Student: The target is purine nucleoside phosphorylase from Erysipelotrichaceae, and the binder is a 63-residue minibinder.
Target sequence: MPYINWSSIEELYAGTTIKDIEKSQNNNMALHTTEDSEAVIQNRKDLMEELNFELERCVFANQTHSTNIHKVTREDIGAGAFSTKDEIKNCDALYTKEKNILLGVFTADCVPILIYDKGQNIVAAIHAGWKGTINELTKKMLDTLIYDEDSQPEELYAYIGPSIEFLNFEVSLEIAEKVKAMSFDTEVFVIPKENGKALIDLKGLNHHMLLSAGIPDTHIFIHHGDTYEDEEDFFSHRKRNEQGRMMTFILQK
Starting binder: MVRRVFREFERAFADFARRFRGGDRRAISDFLHVAARYAVSDNREIRQLAKDFLKKVVAVLDE

Folding the sequences together gives this model.
Amino acid sequence: MPYINWSSIEELYAGTTIKDIEKSQNNNMALHTTEDSEAVIQNRKDLMEELNFELERCVFANQTHSTNIHKVTREDIGAGAFSTKDEIKNCDALYTKEKNILLGVFTADCVPILIYDKGQNIVAAIHAGWKGTINELTKKMLDTLIYDEDSQPEELYAYIGPSIEFLNFEVSLEIAEKVKAMSFDTEVFVIPKENGKALIDLKGLNHHMLLSAGIPDTHIFIHHGDTYEDEEDFFSHRKRNEQGRMMTFILQK
Amino acid sequence: MVRRVFREFERAFADFARRFRGGDRRAISDFLHVAARYAVSDNREIRQLAKDFLKKVVAVLDE
């Protein structure tokens, strides 16, 4: 299977791509990290063939580690699909109420998150690095869905994809202090180290935000793949300085 | 409720400690899933159990 599959829900296609040595750049999905854009476009087209879908109907953003959210409409279709020049600018989270638009985010260690609401016809994708996590981008998206789009928290489903795990994400004490200053008690997500640094559970912090919004634990899937450790399946910037990226995507037809 | 949660943490910690000492670095993820579940509890005693057991986890990491 060319991707980790989240969904058994009919008409919902969602998951995270993995490395593939049979594909150019080991199945790199991101245009912003390569000079060989044709290789990435072909890798994207191969994924679309698997999904029986068209790359022209995908929407991607220029991820800047922001907390900016964009509501995708039909006027955005194809943004970023073939070039970075027309990506949704300065944006780390996308959602749409339109069927037949694929949303994707790109990661190599950062936390990718998908959200689905069948009742409000919403799919969402979030790129949560340490900056976005600490500035609570995930909570901001949930607030948008719940208060602006009338989502019922108990009806939401969420996916957290492969990302850097707790024991491998070491940061400065300055960053750890920012984690401690977040809007909730973060003590269980921080392990101080004797070398004057700390370990931070980025995956856990985002999971907590989903739970705090009222999403039932049984509606949240967490992939426990550690991008730092699993060189065969995942790109890692922190461990291997890899330029390739996985795509975490969501599409309702 | 608190007694049941305490026993759940005891089992999760015992499993983590055995696996981690045996070289399985991923064992911490299963423990952290239990901790995250209870970190949102309205019950202060349950939230404190998560913190108390994380201290025990840190002690194992430092061995």
């Amino acid at each position: 299977m060319p991707y980790i599959n989240w969904s058994s829900i009919e008409e919902l296609y969602a998951g995270t791509t993995i490395k593939d040595i049979e594909k150019s750049q080991n199945n790199n999905m991101a245009l912003h990290t390569t000079e060989d854009s044709e290789a990435v476009i072909q890798n994207r087209k191969d994924l679309m063939e698997e999904l029986n879908f068209e790359l022209e109907r995908c929407v991607f953003a220029n991820q800047t580690h922001s907390t900016n959210i964009h509501k995708v409409t039909r006027e955005d279709i194809g943004a970023g699909a073939f070039s970075t020049k027309d990506e949704i600018k300065n944006c780390d989270a996308l959602y749409t109420k339109e069927k037949n638009i694929l949303l994707g985010v790109f990661t190599a260690d950062c936390v990718p998150i998908l959200i689905y609401d069948k009742g409000q016809n919403i799919v969402a994708a979030i790129h949560a690095g340490w900056k976005g996590t600490i500035n609570e981008l995930t909570k901001k998206m949930l607030d948008t869905l719940i208060y602006d789009e009338d989502s019922q928290p108990e009806e939401l489903y969420a996916y957290i994809g492969p990302s850097i795990e707790f024991l491998n994400f070491e940061v400065s004490l300055e960053i750890a202090e920012k984690v401690k200053a977040m809007s909730f008690d973060t003590e269980v997500f921080v392990i101080p180290k004797e070398n004057g640094k700390a370990l931070i559970d980025l995956k856990g912090l985002n999971h907590h935000m989903l739970l705090s919004a009222g999403i039932p634990d049984t509606h949240i899937f967490i992939h426990h793949g550690d991008t730092y450790e699993d060189e065969e399946d995942f790109f890692s910037h922190r461990k291997r300085n890899e330029q390739g990226r996985m795509m975490t995507f969501i599409l309702q037809k | 409720m608190v007694r049941r949660v305490f026993r759940e943490f005891e089992r999760a910690f015992a499993d983590f400690a055995r696996r981690f000492r045996g070289g399985d670095r991923r064992a911490i993820s299963d423990f952290l899933h239990v901790a995250a579940r209870y970190a949102v509890s309205d019950n202060r005693e349950i939230r404190q159990l998560a913190k108390d057991f994380l201290k025990k986890v840190v002690a194992v990491l430092d061995e």
Everything said here about structure and binding comes from computer prediction, not from measurement. The first variant makes two changes to the binder, R37H in helix 2 and A50V in helix 3. How does it compare with the start?

Tutor: It scores far below the start, so the start remains the working design. Binder R37 forms a salt bridge with target D217, while A50 makes only light contact with target V188. The variant gives no reliable pose, so its new contacts can't be read. Histidine carries positive charge less dependably than arginine, which may weaken the pairing with D217, but the two changes came together and neither can be blamed alone.

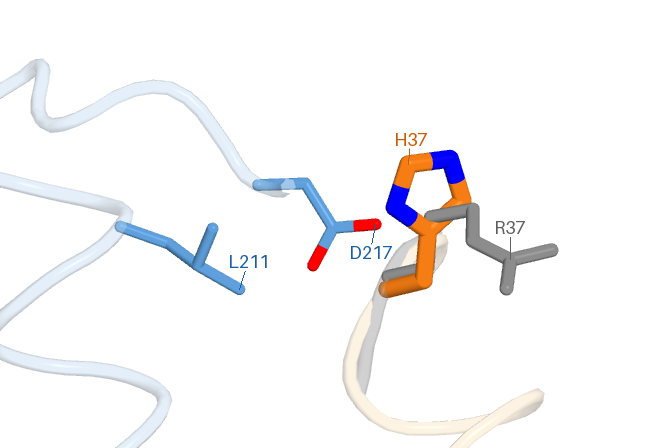
Close-up of R37H, with the variant laid onto the earlier design's pose: old side chain gray, new one orange, and target residues L211 and D217 blue. Each close-up shows one of several predicted models, with close polar atoms joined by dashes; the text follows the consensus of the predictions, so the two can differ.

Student: Suppose R37 stays and only position 50 changes, with A50I. What happens?

Tutor: This variant is predicted to be deleterious, though less severely than the previous one, and A50 stays. Alanine is a small side chain lying lightly against target V188. Isoleucine is much bulkier, and again no trustworthy pose comes out. A likely reading is that there is little spare room here, but without a pose that remains an inference.

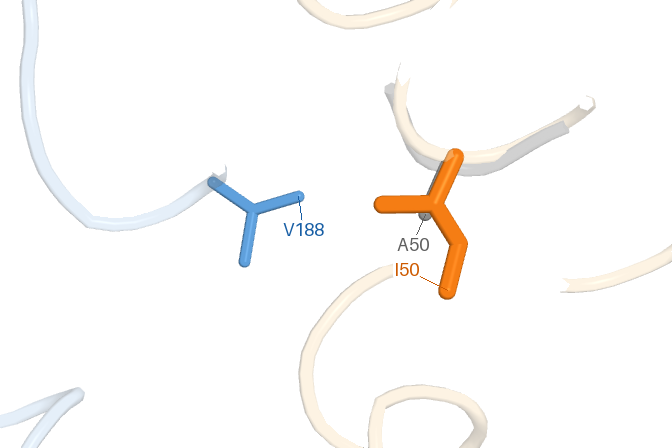
Close-up of A50I, with the variant laid onto the earlier design's pose, near target V188.

Student: Next door in helix 3 is K51. What does K51S do?

Tutor: It is predicted to be beneficial, and S51 joins the working design. That is surprising on charge alone: K51 makes salt bridges with target D185 and E187, and serine gives them up to rest against V188. The binder also shifts in its predicted pose. L32 now reaches L167, A39 reaches V188 and V40 reaches H207, while S29 loses its hydrogen bond to E165, R37 its salt bridge with D217, and L54 its contact with V188. These gains and losses don't clearly explain the improvement.

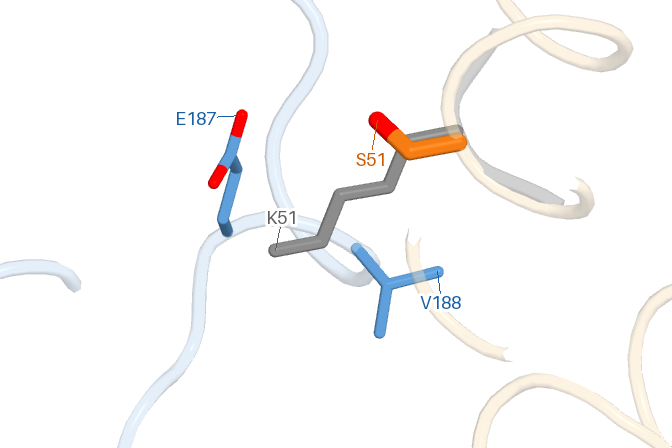
Close-up of K51S, with the old binder laid onto the new pose, near target E187 and V188.

Student: With S51 in place, the next variant pairs R37K in helix 2 with L54F in helix 3. Better or worse?

Tutor: It scores above the working design, so K37 and F54 are both carried forward. In the shifted pose R37 had no steady partner on the target; K37 now lies against D217, whose negative charge suits a lysine. L54 touched F166 and I191, and the larger, aromatic F54 covers those two and V188 as well. The pose moves again: S29 regains its hydrogen bond to E165, S51 gains one to E187, and L61 meets L167, while L32 loses L167, H33 loses H224 and A39 loses V188. Which of the two changes matters more can't be told from this variant.

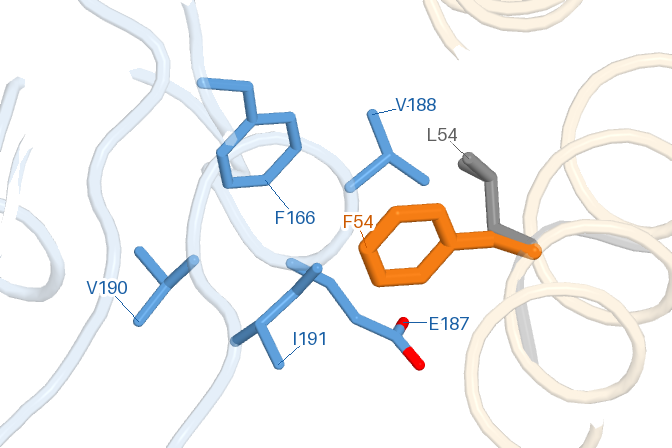
Close-up of L54F, with the old binder laid onto the new pose, near target F166, E187, V188, V190 and I191.

Student: L32 in helix 2 is greasy. What if it becomes charged, as L32K?

Tutor: The change is predicted to be neutral, and L32 is kept. Leucine packs against target F166. Lysine keeps that contact and adds salt bridges with E165 and D201, both negatively charged, but S29 loses its hydrogen bond to E165. The gain and the loss may roughly offset each other.

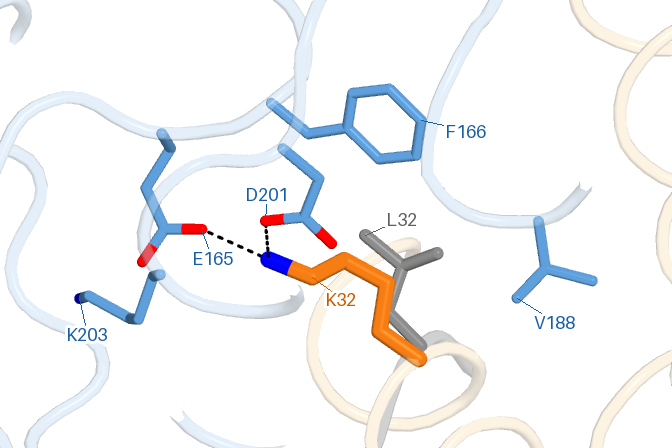
Close-up of L32K, near target E165, F166, V188, D201 and K203.

Student: Then consider a smaller greasy residue there, L32V, together with R26Q, also in helix 2.

Tutor: About level with the working design, so neither change is adopted. V32 still packs on F166 and adds F189. R26 lies loosely near target D230, whereas Q26 brushes E165, H224 and D226. Around them, I28 gains F166, A35 gains V188 and A36 gains F189, but V58 lets go of I191. Contacts are traded here more than they are won.

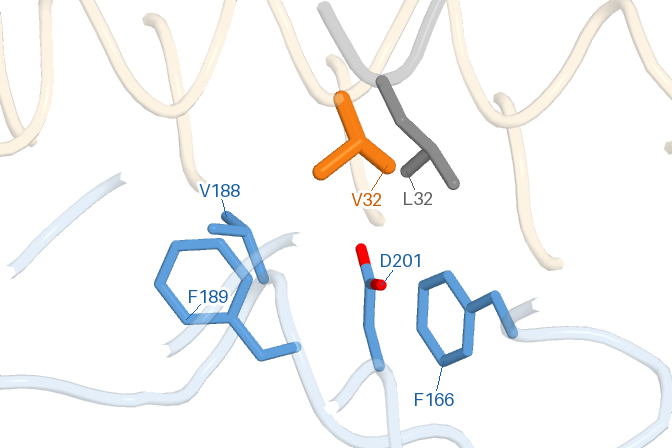
Close-up of L32V, near target F166, V188, F189 and D201.

Student: Back to helix 3. Does F54 have to be aromatic, or would the flexible, greasy methionine of F54M do?

Tutor: F54M is predicted to be strongly damaging, and F54 stays. Yet M54 still touches F166, V188 and I191, exactly the residues that phenylalanine touches, and R25 even gains a salt bridge with E229. The contact list therefore doesn't account for the drop. Losing the flat aromatic ring is a plausible cause, but no more than that.

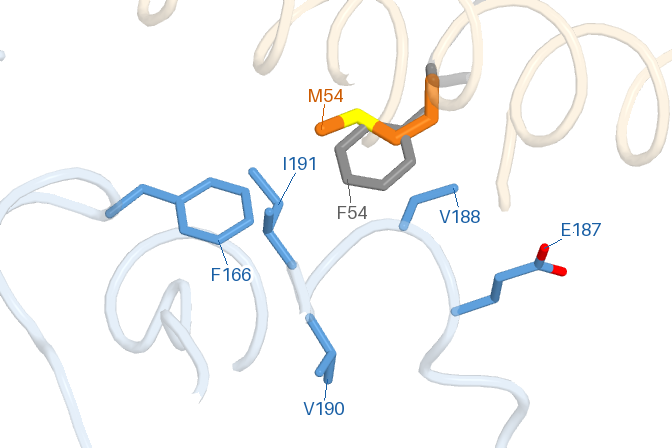
Close-up of F54M, near target F166, E187, V188, V190 and I191.

Student: What about methionine in helix 2 instead, with L32M, plus a charge reversal in the loop before it, R25D?

Tutor: Together they are tolerated, with no real change in score, and the working design is unchanged. M32 holds F166 and adds V188 and F189, while I28 gains F166 and A36 gains F189. At position 25, arginine only grazes L167; aspartate puts a negative charge near target E229, which is also negative. That should be unfavorable, and the extra packing may compensate, but the pair can't be separated.

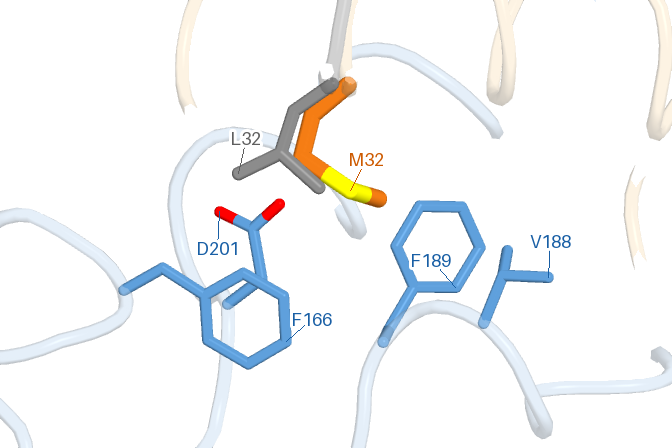
Close-up of L32M, near target F166, V188, F189 and D201.

Student: A36 sits further along helix 2. Can it shrink to glycine, A36G?

Tutor: That is predicted to be neutral, and A36 is retained. Alanine's small methyl group rests on target H207; glycine has no side chain and merely comes near L211. So little seems to depend on that methyl contact.

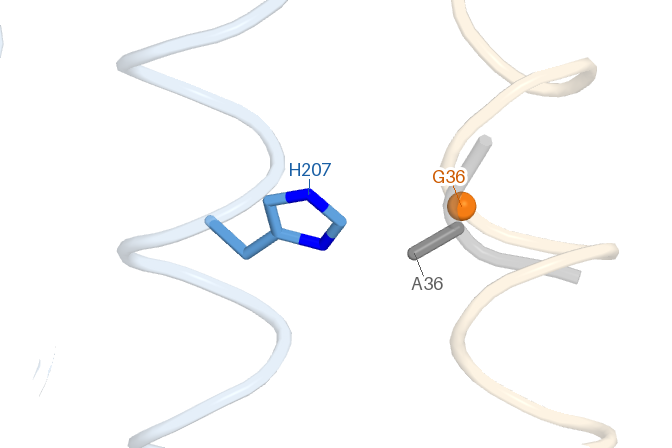
Close-up of A36G, near target H207.

Student: Now two aromatic changes in helix 3: K55Y and L61F.

Tutor: This variant falls far below the working design, and both changes are dropped. On paper it looks busy: K55 hardly meets E187, while Y55 packs on I191, and F61 keeps leucine's contact with L167. R25 also pairs with E229, and L32 touches E165. But the binder shifts, and S51 loses its hydrogen bond to E187. The contacts don't explain so large a drop, nor show which change is responsible.

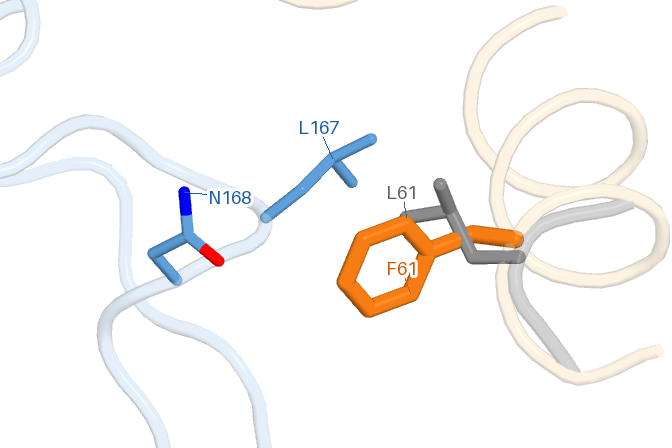
Close-up of L61F, with the old binder laid onto the new pose, near target L167 and N168.

Student: Returning to position 54, would a compact greasy residue work, as in F54V?

Tutor: It is predicted to be highly deleterious, so phenylalanine holds its place. F54 fills the space between F166, V188 and I191. Valine is much smaller, and no dependable pose results. It probably leaves part of that greasy surface uncovered.

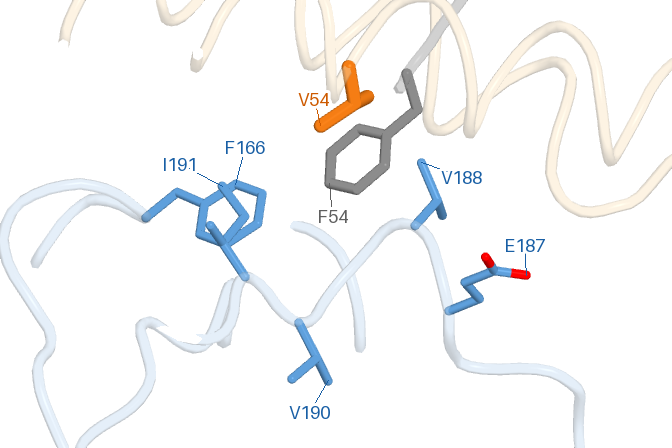
Close-up of F54V, near target F166, E187, V188, V190 and I191.

Student: R25D was tried only alongside L32M. What does a negative charge do there by itself, in R25E?

Tutor: On its own, R25E is strongly damaging by prediction, and R25 remains. Glutamate gives up arginine's faint touch on L167 and sets a negative charge close to E229. Repulsion between like charges is a reasonable suspect. It can't be the whole story, though, since aspartate placed the same charge there without a penalty when L32M came with it.

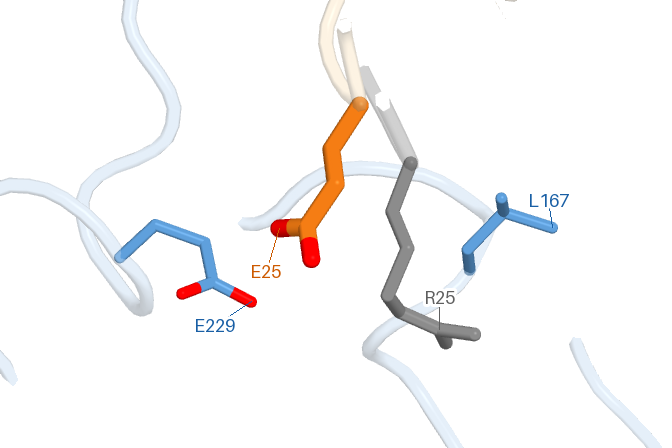
Close-up of R25E, near target L167 and E229.

Student: Here is another pair in helix 3: A50G with S51L.

Tutor: No meaningful difference, so A50 and S51 stay. G50 has no steady contact, where alanine had only a faint one with V188. L51 swaps serine's hydrogen bond to E187 for packing against the same residue. Evidently that hydrogen bond isn't indispensable, at least when glycine sits beside it.

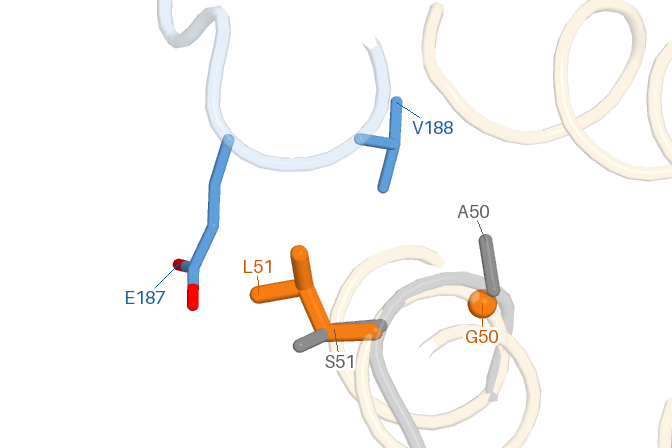
Close-up of S51L and A50G, near target E187 and V188.

Student: Glycine made no difference at position 36. What about going larger and slightly polar, with A36T?

Tutor: A36T is predicted to be highly advantageous, scoring far above the working design, and T36 is carried forward. Alanine touches only H207; threonine reaches F189, H207 and H208. The extra size probably helps by covering more of the target, a reading that also fits glycine's neutral result.

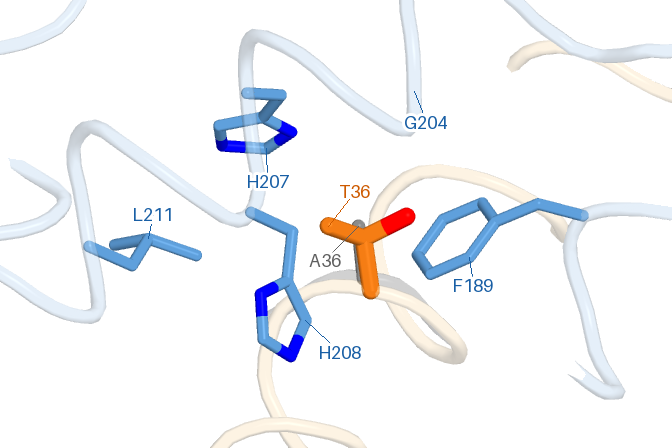
Close-up of A36T, near target F189, G204, H207, H208 and L211.

Student: Could position 54 accept a polar side chain, F54N?

Tutor: No, this variant scores far lower, and F54 is kept. Asparagine is polar and smaller, a poor match for F166, V188 and I191, and the prediction settles on no clear pose. The mismatch in polarity and size is the likely reason.

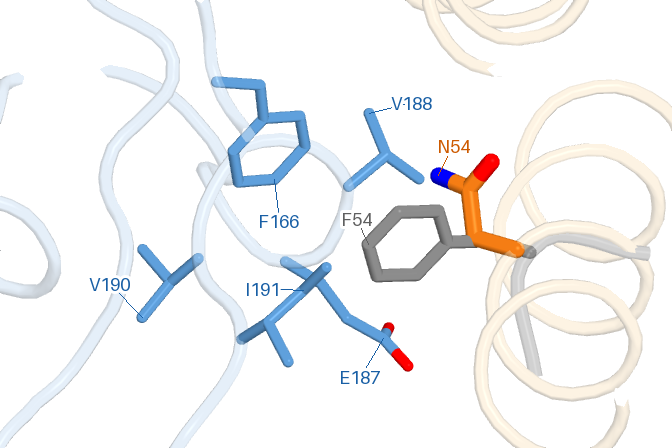
Close-up of F54N, with the variant laid onto the earlier design's pose, near target F166, E187, V188, V190 and I191.

Student: And A39S, one turn along helix 2 from T36?

Tutor: This one is predicted to be beneficial, and S39 enters the working design. Alanine only skims V188 and H208. Serine packs on F189 and makes a hydrogen bond to H208, while neighboring V40 gains S212. A small hydroxyl group beside a histidine probably accounts for some of the gain.

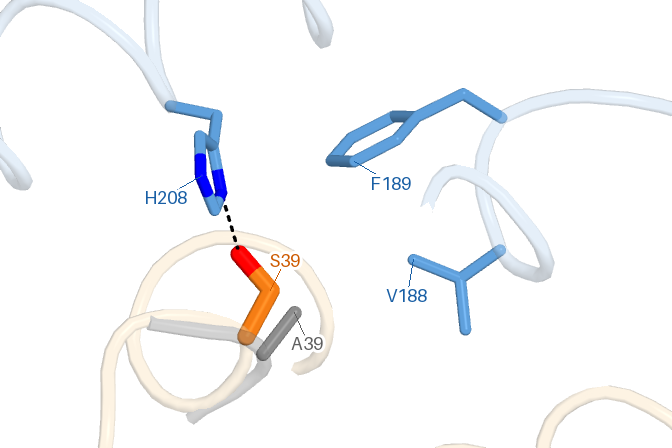
Close-up of A39S, near target V188, F189 and H208.

Student: Where does the working design end up?

Tutor: It carries five changes from the start: A36T, R37K, A39S, K51S and L54F. It is the best of all the variants, scores far above the start, and has a confidently predicted interface.
Final binder: MVRRVFREFERAFADFARRFRGGDRRAISDFLHVATKYSVSDNREIRQLASDFFKKVVAVLDE

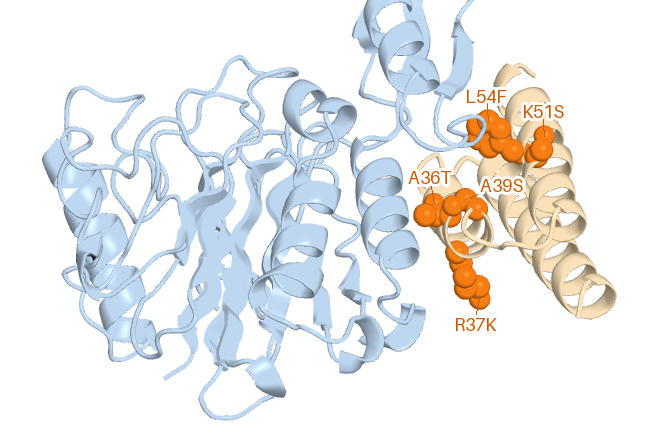
The whole final complex, with the target pale blue, the binder pale orange, and the side chains that differ from the start shown as orange spheres.

Student: So what does this target want from a binder?

Tutor: The predictions favor two helices working together. In helix 3, position 54 is the most demanding: phenylalanine against F166, V188 and I191 is favored, while methionine, valine and asparagine all score far lower. V58 on I191 and L61 on L167 extend that greasy patch. They were never tested alone, though phenylalanine at 61 did badly in company with K55Y.

In helix 2, positions 36 and 39 favor small side chains with a hydroxyl group, threonine and serine, facing F189, H207 and H208. Position 37 suits a positive charge near D217: lysine came in with a gain and histidine with a loss, but each had a partner change. H33, which packs on H207 and hydrogen-bonds to D217, and V40, on H208, L211 and S212, complete this side and were not varied.

Some positions are forgiving. Position 32 accepts leucine or lysine, and also valine or methionine in paired variants, all touching F166. Serine at 51 is favored over lysine, despite the lost salt bridges, and leucine there is tolerated alongside A50G.

As for what to avoid, the predictions disfavor bulk at position 50, where isoleucine alone is harmful, and glutamate at 25, near E229. The broader lesson is that counting contacts isn't enough: F54M keeps all of its contacts and still falls far behind.